# Fitting a minibinder to a fungal 3-oxoacyl-[acyl-carrier-protein] reductase

The target was 3-oxoacyl-[acyl-carrier-protein] reductase from Sordariomycetes.

Target sequence: MQTVPENFTKIEQDLAGKLAIVTGSSRGIGREIAIHLASRGANIIGTCATPSSLSKFESLKAEVEALYAKAGQAHSPSIIGIVAPLTQPQEYTANIVAAVKKAGGTVNILVQNAAIVELSPIGMIEEQDVERMLTANIAASVLLVQCLLSYFSPDSRIINISSEGARDPSPLTCAYLRLLYAHSLDNTLD

Starting binder sequence: MKPKRRILIVNIVIDEVDDDDGDRRLRVSVEVVTDDGVFSATVDVENLDAALRVIIEFLQDALKKN

Predicted starting complex, target first:
Amino acid sequence: MQTVPENFTKIEQDLAGKLAIVTGSSRGIGREIAIHLASRGANIIGTCATPSSLSKFESLKAEVEALYAKAGQAHSPSIIGIVAPLTQPQEYTANIVAAVKKAGGTVNILVQNAAIVELSPIGMIEEQDVERMLTANIAASVLLVQCLLSYFSPDSRIINISSEGARDPSPLTCAYLRLLYAHSLDNTLD
Amino acid sequence: MKPKRRILIVNIVIDEVDDDDGDRRLRVSVEVVTDDGVFSATVDVENLDAALRVIIEFLQDALKKN
Repeated sequence: MQTVPENFTKIEQDLAGKLAIVTGSSRGIGREIAIHLASRGANIIGTCATPSSLSKFESLKAEVEALYAKAGQAHSPSIIGIVAPLTQPQEYTANIVAAVKKAGGTVNILVQNAAIVELSPIGMIEEQDVERMLTANIAASVLLVQCLLSYFSPDSRIINISSEGARDPSPLTCAYLRLLYAHSLDNTLD
Repeated sequence: MKPKRRILIVNIVIDEVDDDDGDRRLRVSVEVVTDDGVFSATVDVENLDAALRVIIEFLQDALKKN
């Protein structure tokens, strides 16, 4: 009487062996997406902006482990949190690429959820605040996709999430991602 | 001849909107960008928890193996 009933294995594992990057995933929408992808077998690299948020990934890991234990499965996917500050595009991209290399060098899913919103009263908006928001919300996401081009696999998915007040995070981001997509097709012939 | 590296790009936008009664709601807009065109859908939901459920349901379908 030691066979595990089929019902105990009902977590669909269609993402087993895949790697997902979820930026801004220590809380909110990004966290819930990370848990969802992990529940389907994906290994997760999650990012947060500051070291003080790293502990939230331990609770995320524990939540995923609990889901797998409840389903009678001994192995759960890897959950790794890193600090990647969106306002520093070189550090942001370098830290994510380093984590990808440690995880085996292939990215199947990229969820770009990290963003900043800086609110100044009318009449007190400073140019540097605008530049920081554009750098974080537009430039860093475009540069990350570029830095990850050689790590994508066939049929990788890029999922961009934006919210309130930012009308479409950037027509430029969408246009540039379409150019990177065309470039990815060309590199397939190498 | 095979065109073969098809990275799927998905854009998800969450906006605040007012309904006919003036209550604040969220609009979840999904756009899928492919070589064959752009496909889109929208849905209005009550709050962020409901928006998350819509996003999660979309990802269940969009990321399935064939």

Every structure and binding effect described here was computed, and none was measured.

## Candidate 1: L52R+A62G+L63Y

All three replacements lay in the binder's helix. Leu52 had rested against target Ile29 and Glu32, Ala62 had grazed target Arg157, and Leu63 had packed against target Ile109 and Arg157.

Predicted affinity fell sharply, so the starting design remained the incumbent. No reliable binding arrangement emerged. Charge beside a hydrophobic patch, a helix-loosening glycine or a bulky ring could each have been responsible.

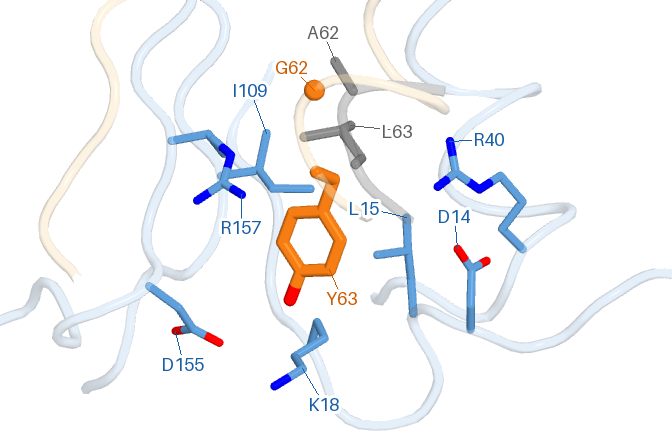
L63Y and A62G near target Arg40, Ile109 and Arg157, with old side chains gray, new ones orange and target residues blue. Throughout, dashed lines are the polar contacts of just the one model drawn; a bond that most other predictions lack is treated as absent in the text.

## Candidate 2: Q60T

Gln60, in the binder's helix, had leaned on target His36.

Predicted affinity was essentially unchanged, and the incumbent stayed. Thr60 packed against and hydrogen-bonded to target Arg40 instead, apparently trading one contact for another of similar value.

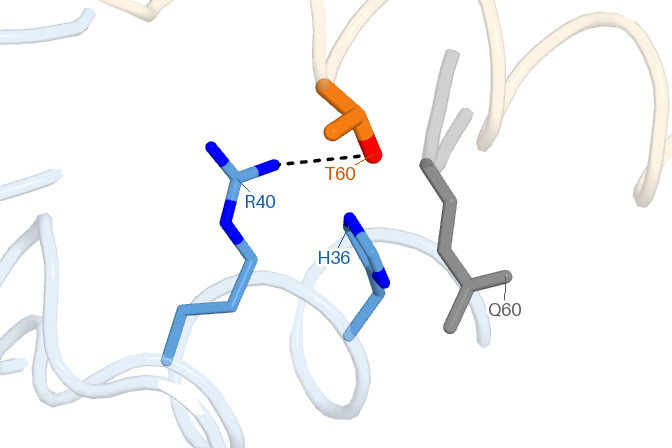
Q60T beside target His36 and Arg40.

## Candidate 3: R6K

Arg6, in the loop before the binder's first strand, had only brushed target residues, including Asp155 and Tyr181.

The replacement was predicted to stabilize the complex and was carried forward. Lys6 made a backbone hydrogen bond with target Pro154, while binder Asn11, Ile12 and Val13 gained contacts with target Thr173, Ile161 and Pro169, respectively. Since the charge was conserved, better seating of the strand may explain the gain.

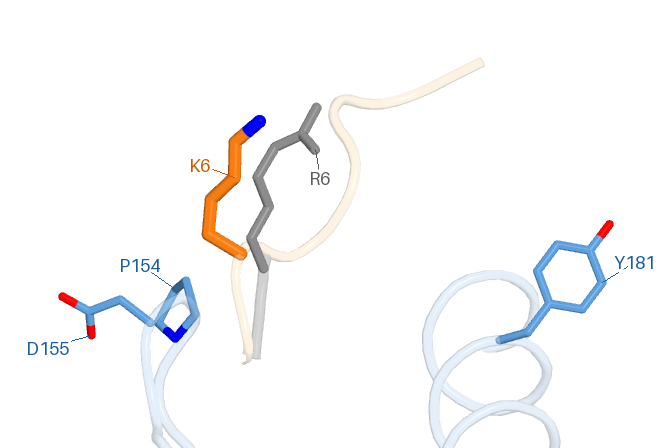
R6K near target Pro154, Asp155 and Tyr181.

## Candidate 4: L8Q+V13Q+K64R

In the binder's first strand, Leu8 had paired its backbone with target Ser156 and Ile158 and packed against Arg157, while Val13 had touched target Pro169. Binder Lys64, just past the helix, had made only glancing contacts.

This candidate was predicted to bind worse and was dropped. Gln8 kept the pairing and added a hydrogen bond to target Arg157, but Gln13 left target Pro169, and Arg64 remained peripheral. Binder Ile7, Ile9 and Asn11 also lost packing, which may have outweighed the new bond.

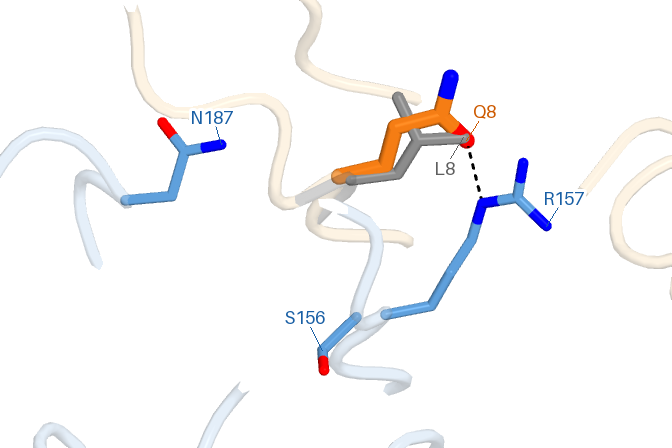
L8Q near target Ser156 and Arg157, with the old binder overlaid on the new pose.

## Candidate 5: V13Q+D15S+L63D

On the binder's strand, Val13 had touched target Pro169, and Asp15 had hydrogen-bonded to the backbone of target Glu164. Binder Leu63 had nestled against target Ile109, Arg157 and Ile159.

The set was predicted to destabilize the complex, leaving the incumbent in place. Gln13 bonded to target Glu164, which Ser15 scarcely reached. Asp63 formed salt bridges with target Arg40 and Arg157 but also approached the like-charged Asp14. The binder shifted and lost its bond to target Pro154, so the salt bridges apparently did not repay the combined disruption.

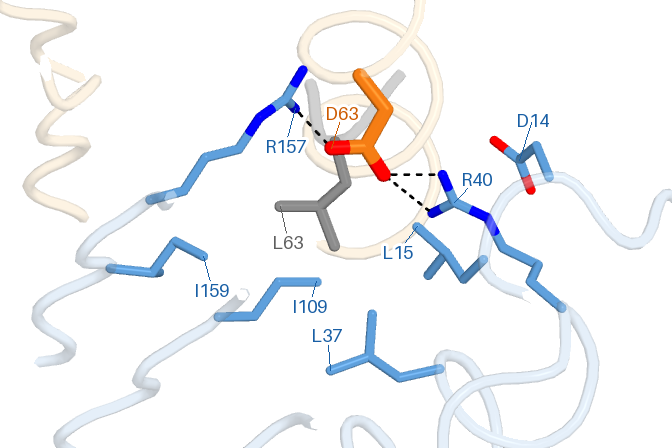
L63D among target Asp14, Arg40, Ile109 and Arg157.

## Candidate 6: I9Y+V13Y+I56H

The binder's strand residues Ile9 and Val13 had packed against target Tyr176 and Leu177, and against Pro169, respectively. Its helix residue Ile56 had contacted target His36.

The candidate was predicted to bind far worse and was discarded. The complex had no dependable pose. Rings may have crowded sites suited to aliphatic side chains, though no single replacement could be blamed.

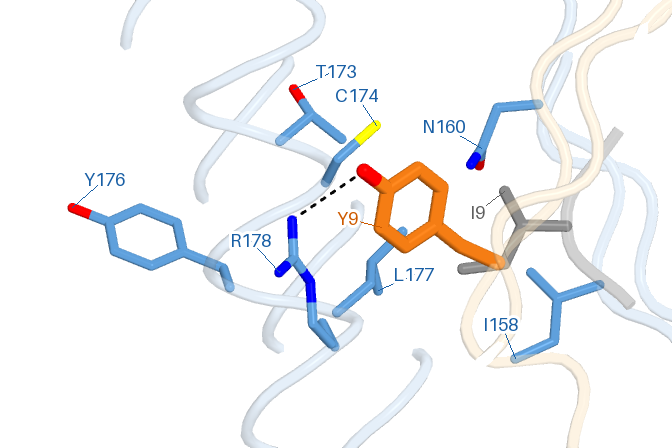
I9Y near target Thr173, Tyr176 and Leu177.

## Candidate 7: L63T

Leu63, at the end of the binder's helix, had packed against target Ile109, Arg157 and Ile159.

Predicted affinity rose, making this the incumbent. Thr63 still touched target Ile109 and hydrogen-bonded to Arg40 through both backbone and side chain, while binder Leu59 gave up its backbone bond to that arginine. Threonine's methyl and hydroxyl groups probably suited this boundary between hydrophobic and charged surface.

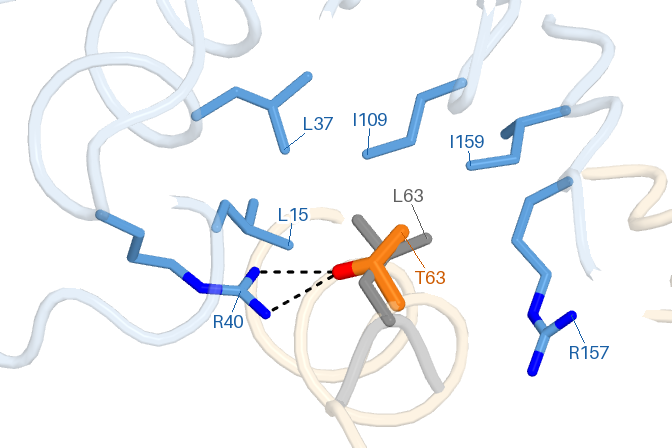
L63T beside target Arg40, Ile109 and Ile159.

## Candidate 8: L59F

Leu59, in the binder's helix, had sat against Ile33 of a target helix and Ile159 of a target strand.

The replacement was predicted to destabilize the complex severely and was not kept. Phe59 reached further, to target Val111 and Ile161, but the binder moved, and its first strand lost contacts with target Pro169, Tyr176 and Leu180. The ring was probably too large to fit without displacing the rest of the interface.

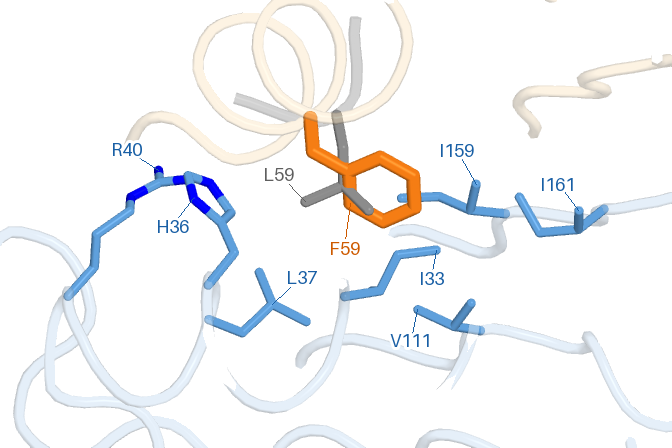
L59F among target Ile33, Val111, Ile159 and Ile161.

## Candidate 9: L8T+L59I+K65P

Binder Leu8 had paired with the target strand and packed against Arg157. Binder Leu59 had contacted target Ile33 and Ile159, and Lys65, in the binder's tail, had skimmed target Asp14.

This combination was predicted to bind better, and all three replacements entered the incumbent. Thr8 and Ile59 preserved their predecessors' contacts. Pro65 settled against target Asp14 and Leu15, and binder Lys64 gained a backbone hydrogen bond to target Arg157. Proline may have ordered the tail, and threonine generally suits strands, but their contributions were not separated.

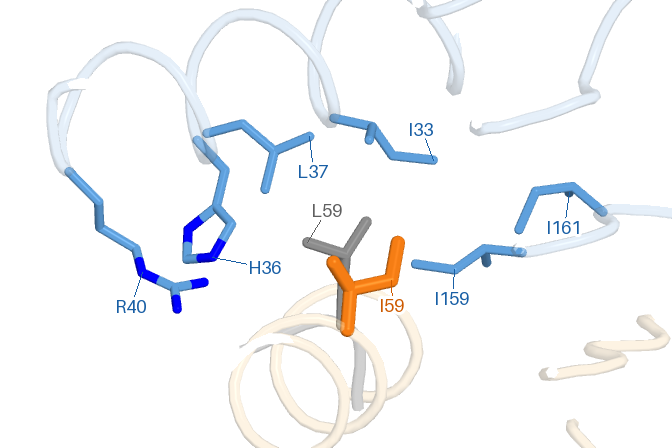
L59I near target Ile33, Leu37 and Ile159.

## Candidate 10: K4E+R24P+A62V

Binder Lys4, near the N-terminus, and Arg24, in the second strand, had no lasting target contacts. The backbone of binder Ala62 had hydrogen-bonded to target Arg157.

Predicted affinity held about level, and the incumbent stood. Glu4 only grazed target Pro154, Pro24 stayed clear, and Val62 kept the backbone bond. The helix gained some packing on target Glu32 and Leu37 without evident benefit.

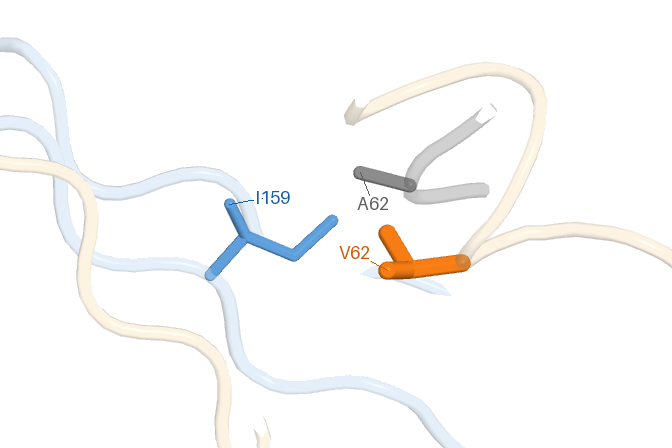
A62V near target Ile159.

## Candidate 11: V33I

Val33, in the binder's second strand, had no persistent target contact in the incumbent.

The candidate was predicted to bind about as well and was not adopted. Ile33 made no stable contact either, so its extra carbon presumably added little.

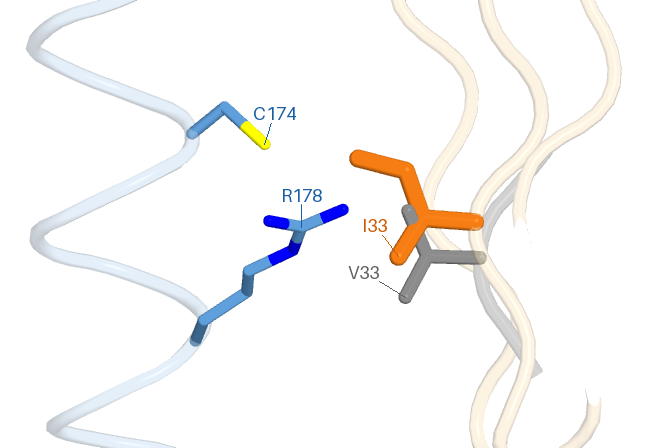
V33I near target Cys174 and Arg178.

## Candidate 12: K4E+V32T+Q60Y

Binder Lys4 and the second-strand residue Val32 had not engaged the target consistently, whereas binder Gln60 had rested on target His36.

Predicted stability barely moved, so the incumbent remained. Glu4 and Thr32 stayed uninvolved. Tyr60 packed against target His36 and Arg40 and hydrogen-bonded to Glu12, yet these contacts brought no net gain.

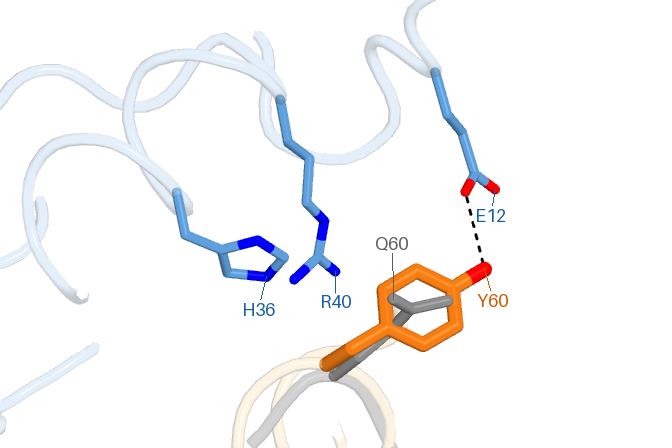
Q60Y among target Glu12, His36 and Arg40.

## Candidate 13: V10T+Q60R+T63I

Binder Val10 had paired with target Ile158 and Asn160 and packed against Ile159. On the binder's helix, Gln60 had touched target His36, and Thr63 had bonded to target Arg40 and contacted Ile109.

Predicted affinity fell steeply, and the set was rejected. Thr10 kept its contacts but placed a hydroxyl against hydrophobic surface. Arg60 hardly touched target His36 or the like-charged Arg40. Ile63 packed more widely but lacked the side-chain bond to target Arg40, and binder Lys64 lost its bond to target Arg157. Any of these could have contributed.

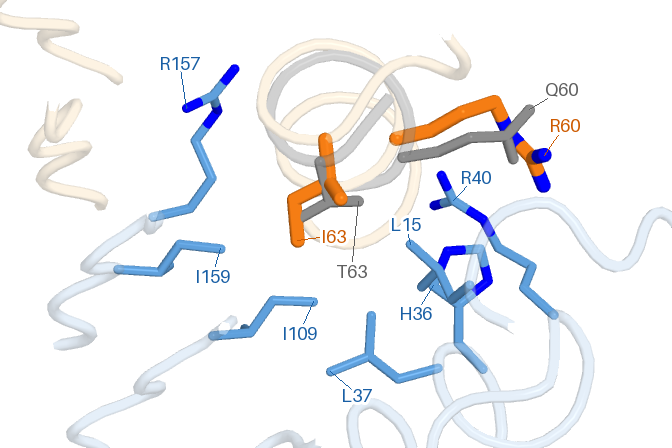
T63I and Q60R near target His36, Arg40, Ile109 and Arg157.

## Candidate 14: Q60Y

Binder Gln60, which had packed against target His36, was now changed to tyrosine alone.

The replacement was predicted to destabilize the complex and was set aside. Tyr60 again touched target His36 and Arg40, but without the Glu12 bond seen in candidate 12. Binder Thr63 lost its backbone bond to target Arg40, and binder Ile7 left target Phe152. These differences might explain the poorer result, though why they arose was unclear.

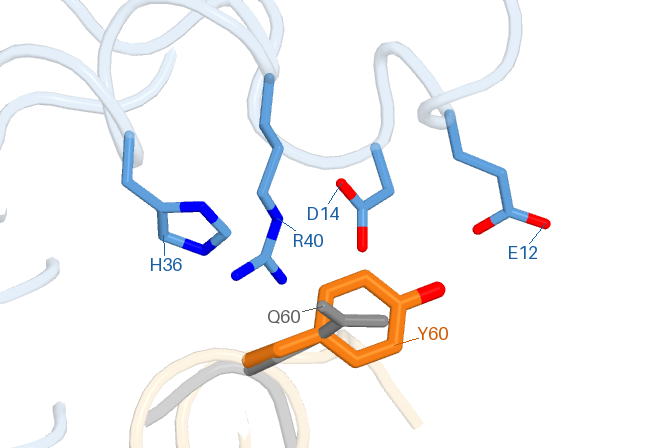
Q60Y near target Glu12, Asp14, His36 and Arg40.

## Candidate 15: I14V+D15N+D35T

Late in the binder's first strand, Ile14 had paired with target Ser162 and Glu164 and packed against Ser163, while Asp15 had touched target Glu164. The binder's loop residue Asp35 had no regular target partner.

The predicted effect was neutral, and the incumbent was retained. Val14 kept the pairing but lost the packing, Asn15 made only faint contacts, and Thr35 remained uninvolved. Removing a negative charge near target Glu164 may have offset the lost packing.

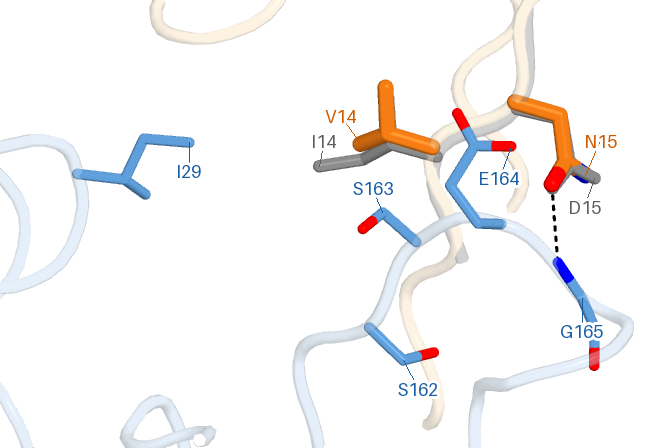
I14V and D15N beside target Ser162, Ser163 and Glu164.

## The resulting design

Candidate 9 was the best overall. It carried R6K+L8T+L59I+L63T+K65P and was predicted to bind far better than the starting design, with a confidently modelled interface.

Final binder sequence: MKPKRKITIVNIVIDEVDDDDGDRRLRVSVEVVTDDGVFSATVDVENLDAALRVIIEFIQDATKPN

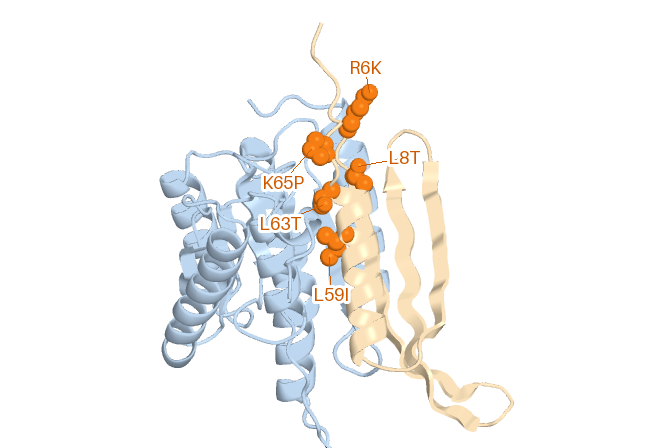
The final complex, with the target pale blue, the binder pale orange and side chains that differ from the start as orange spheres.

## What this target wants from a binder

The predictions favored a strand whose backbone paired with target Ser156 through Glu164, using binder positions 8, 10, 12 and 14. Aliphatic side chains at binder positions 7, 9, 10 and 12 covered target Phe152, Leu177, Ile159 and Ile161, respectively. Lysine was preferred over arginine at position 6, and threonine fitted at 8. Every candidate that replaced binder Val13 was predicted to bind worse, although always with other changes.

On the binder's helix, the predictions favored aliphatic residues at 52, 55, 56 and 59 against target Ile29, Ile33, His36 and Ile159. Position 59 accepted leucine or isoleucine but not phenylalanine. Position 63 did best with small, polar threonine, bonding to target Arg40 while touching Ile109. Glutamine or threonine served at 60, and proline at 65 belonged to the best combination.

The predictions argued against aromatic bulk at 59, tyrosine alone at 60 and, less conclusively, rings at 9, 13, 56 and 63 or charge at 52, 60 and 63. Above all, they disfavored gaining local contacts at the cost of unseating the paired strand.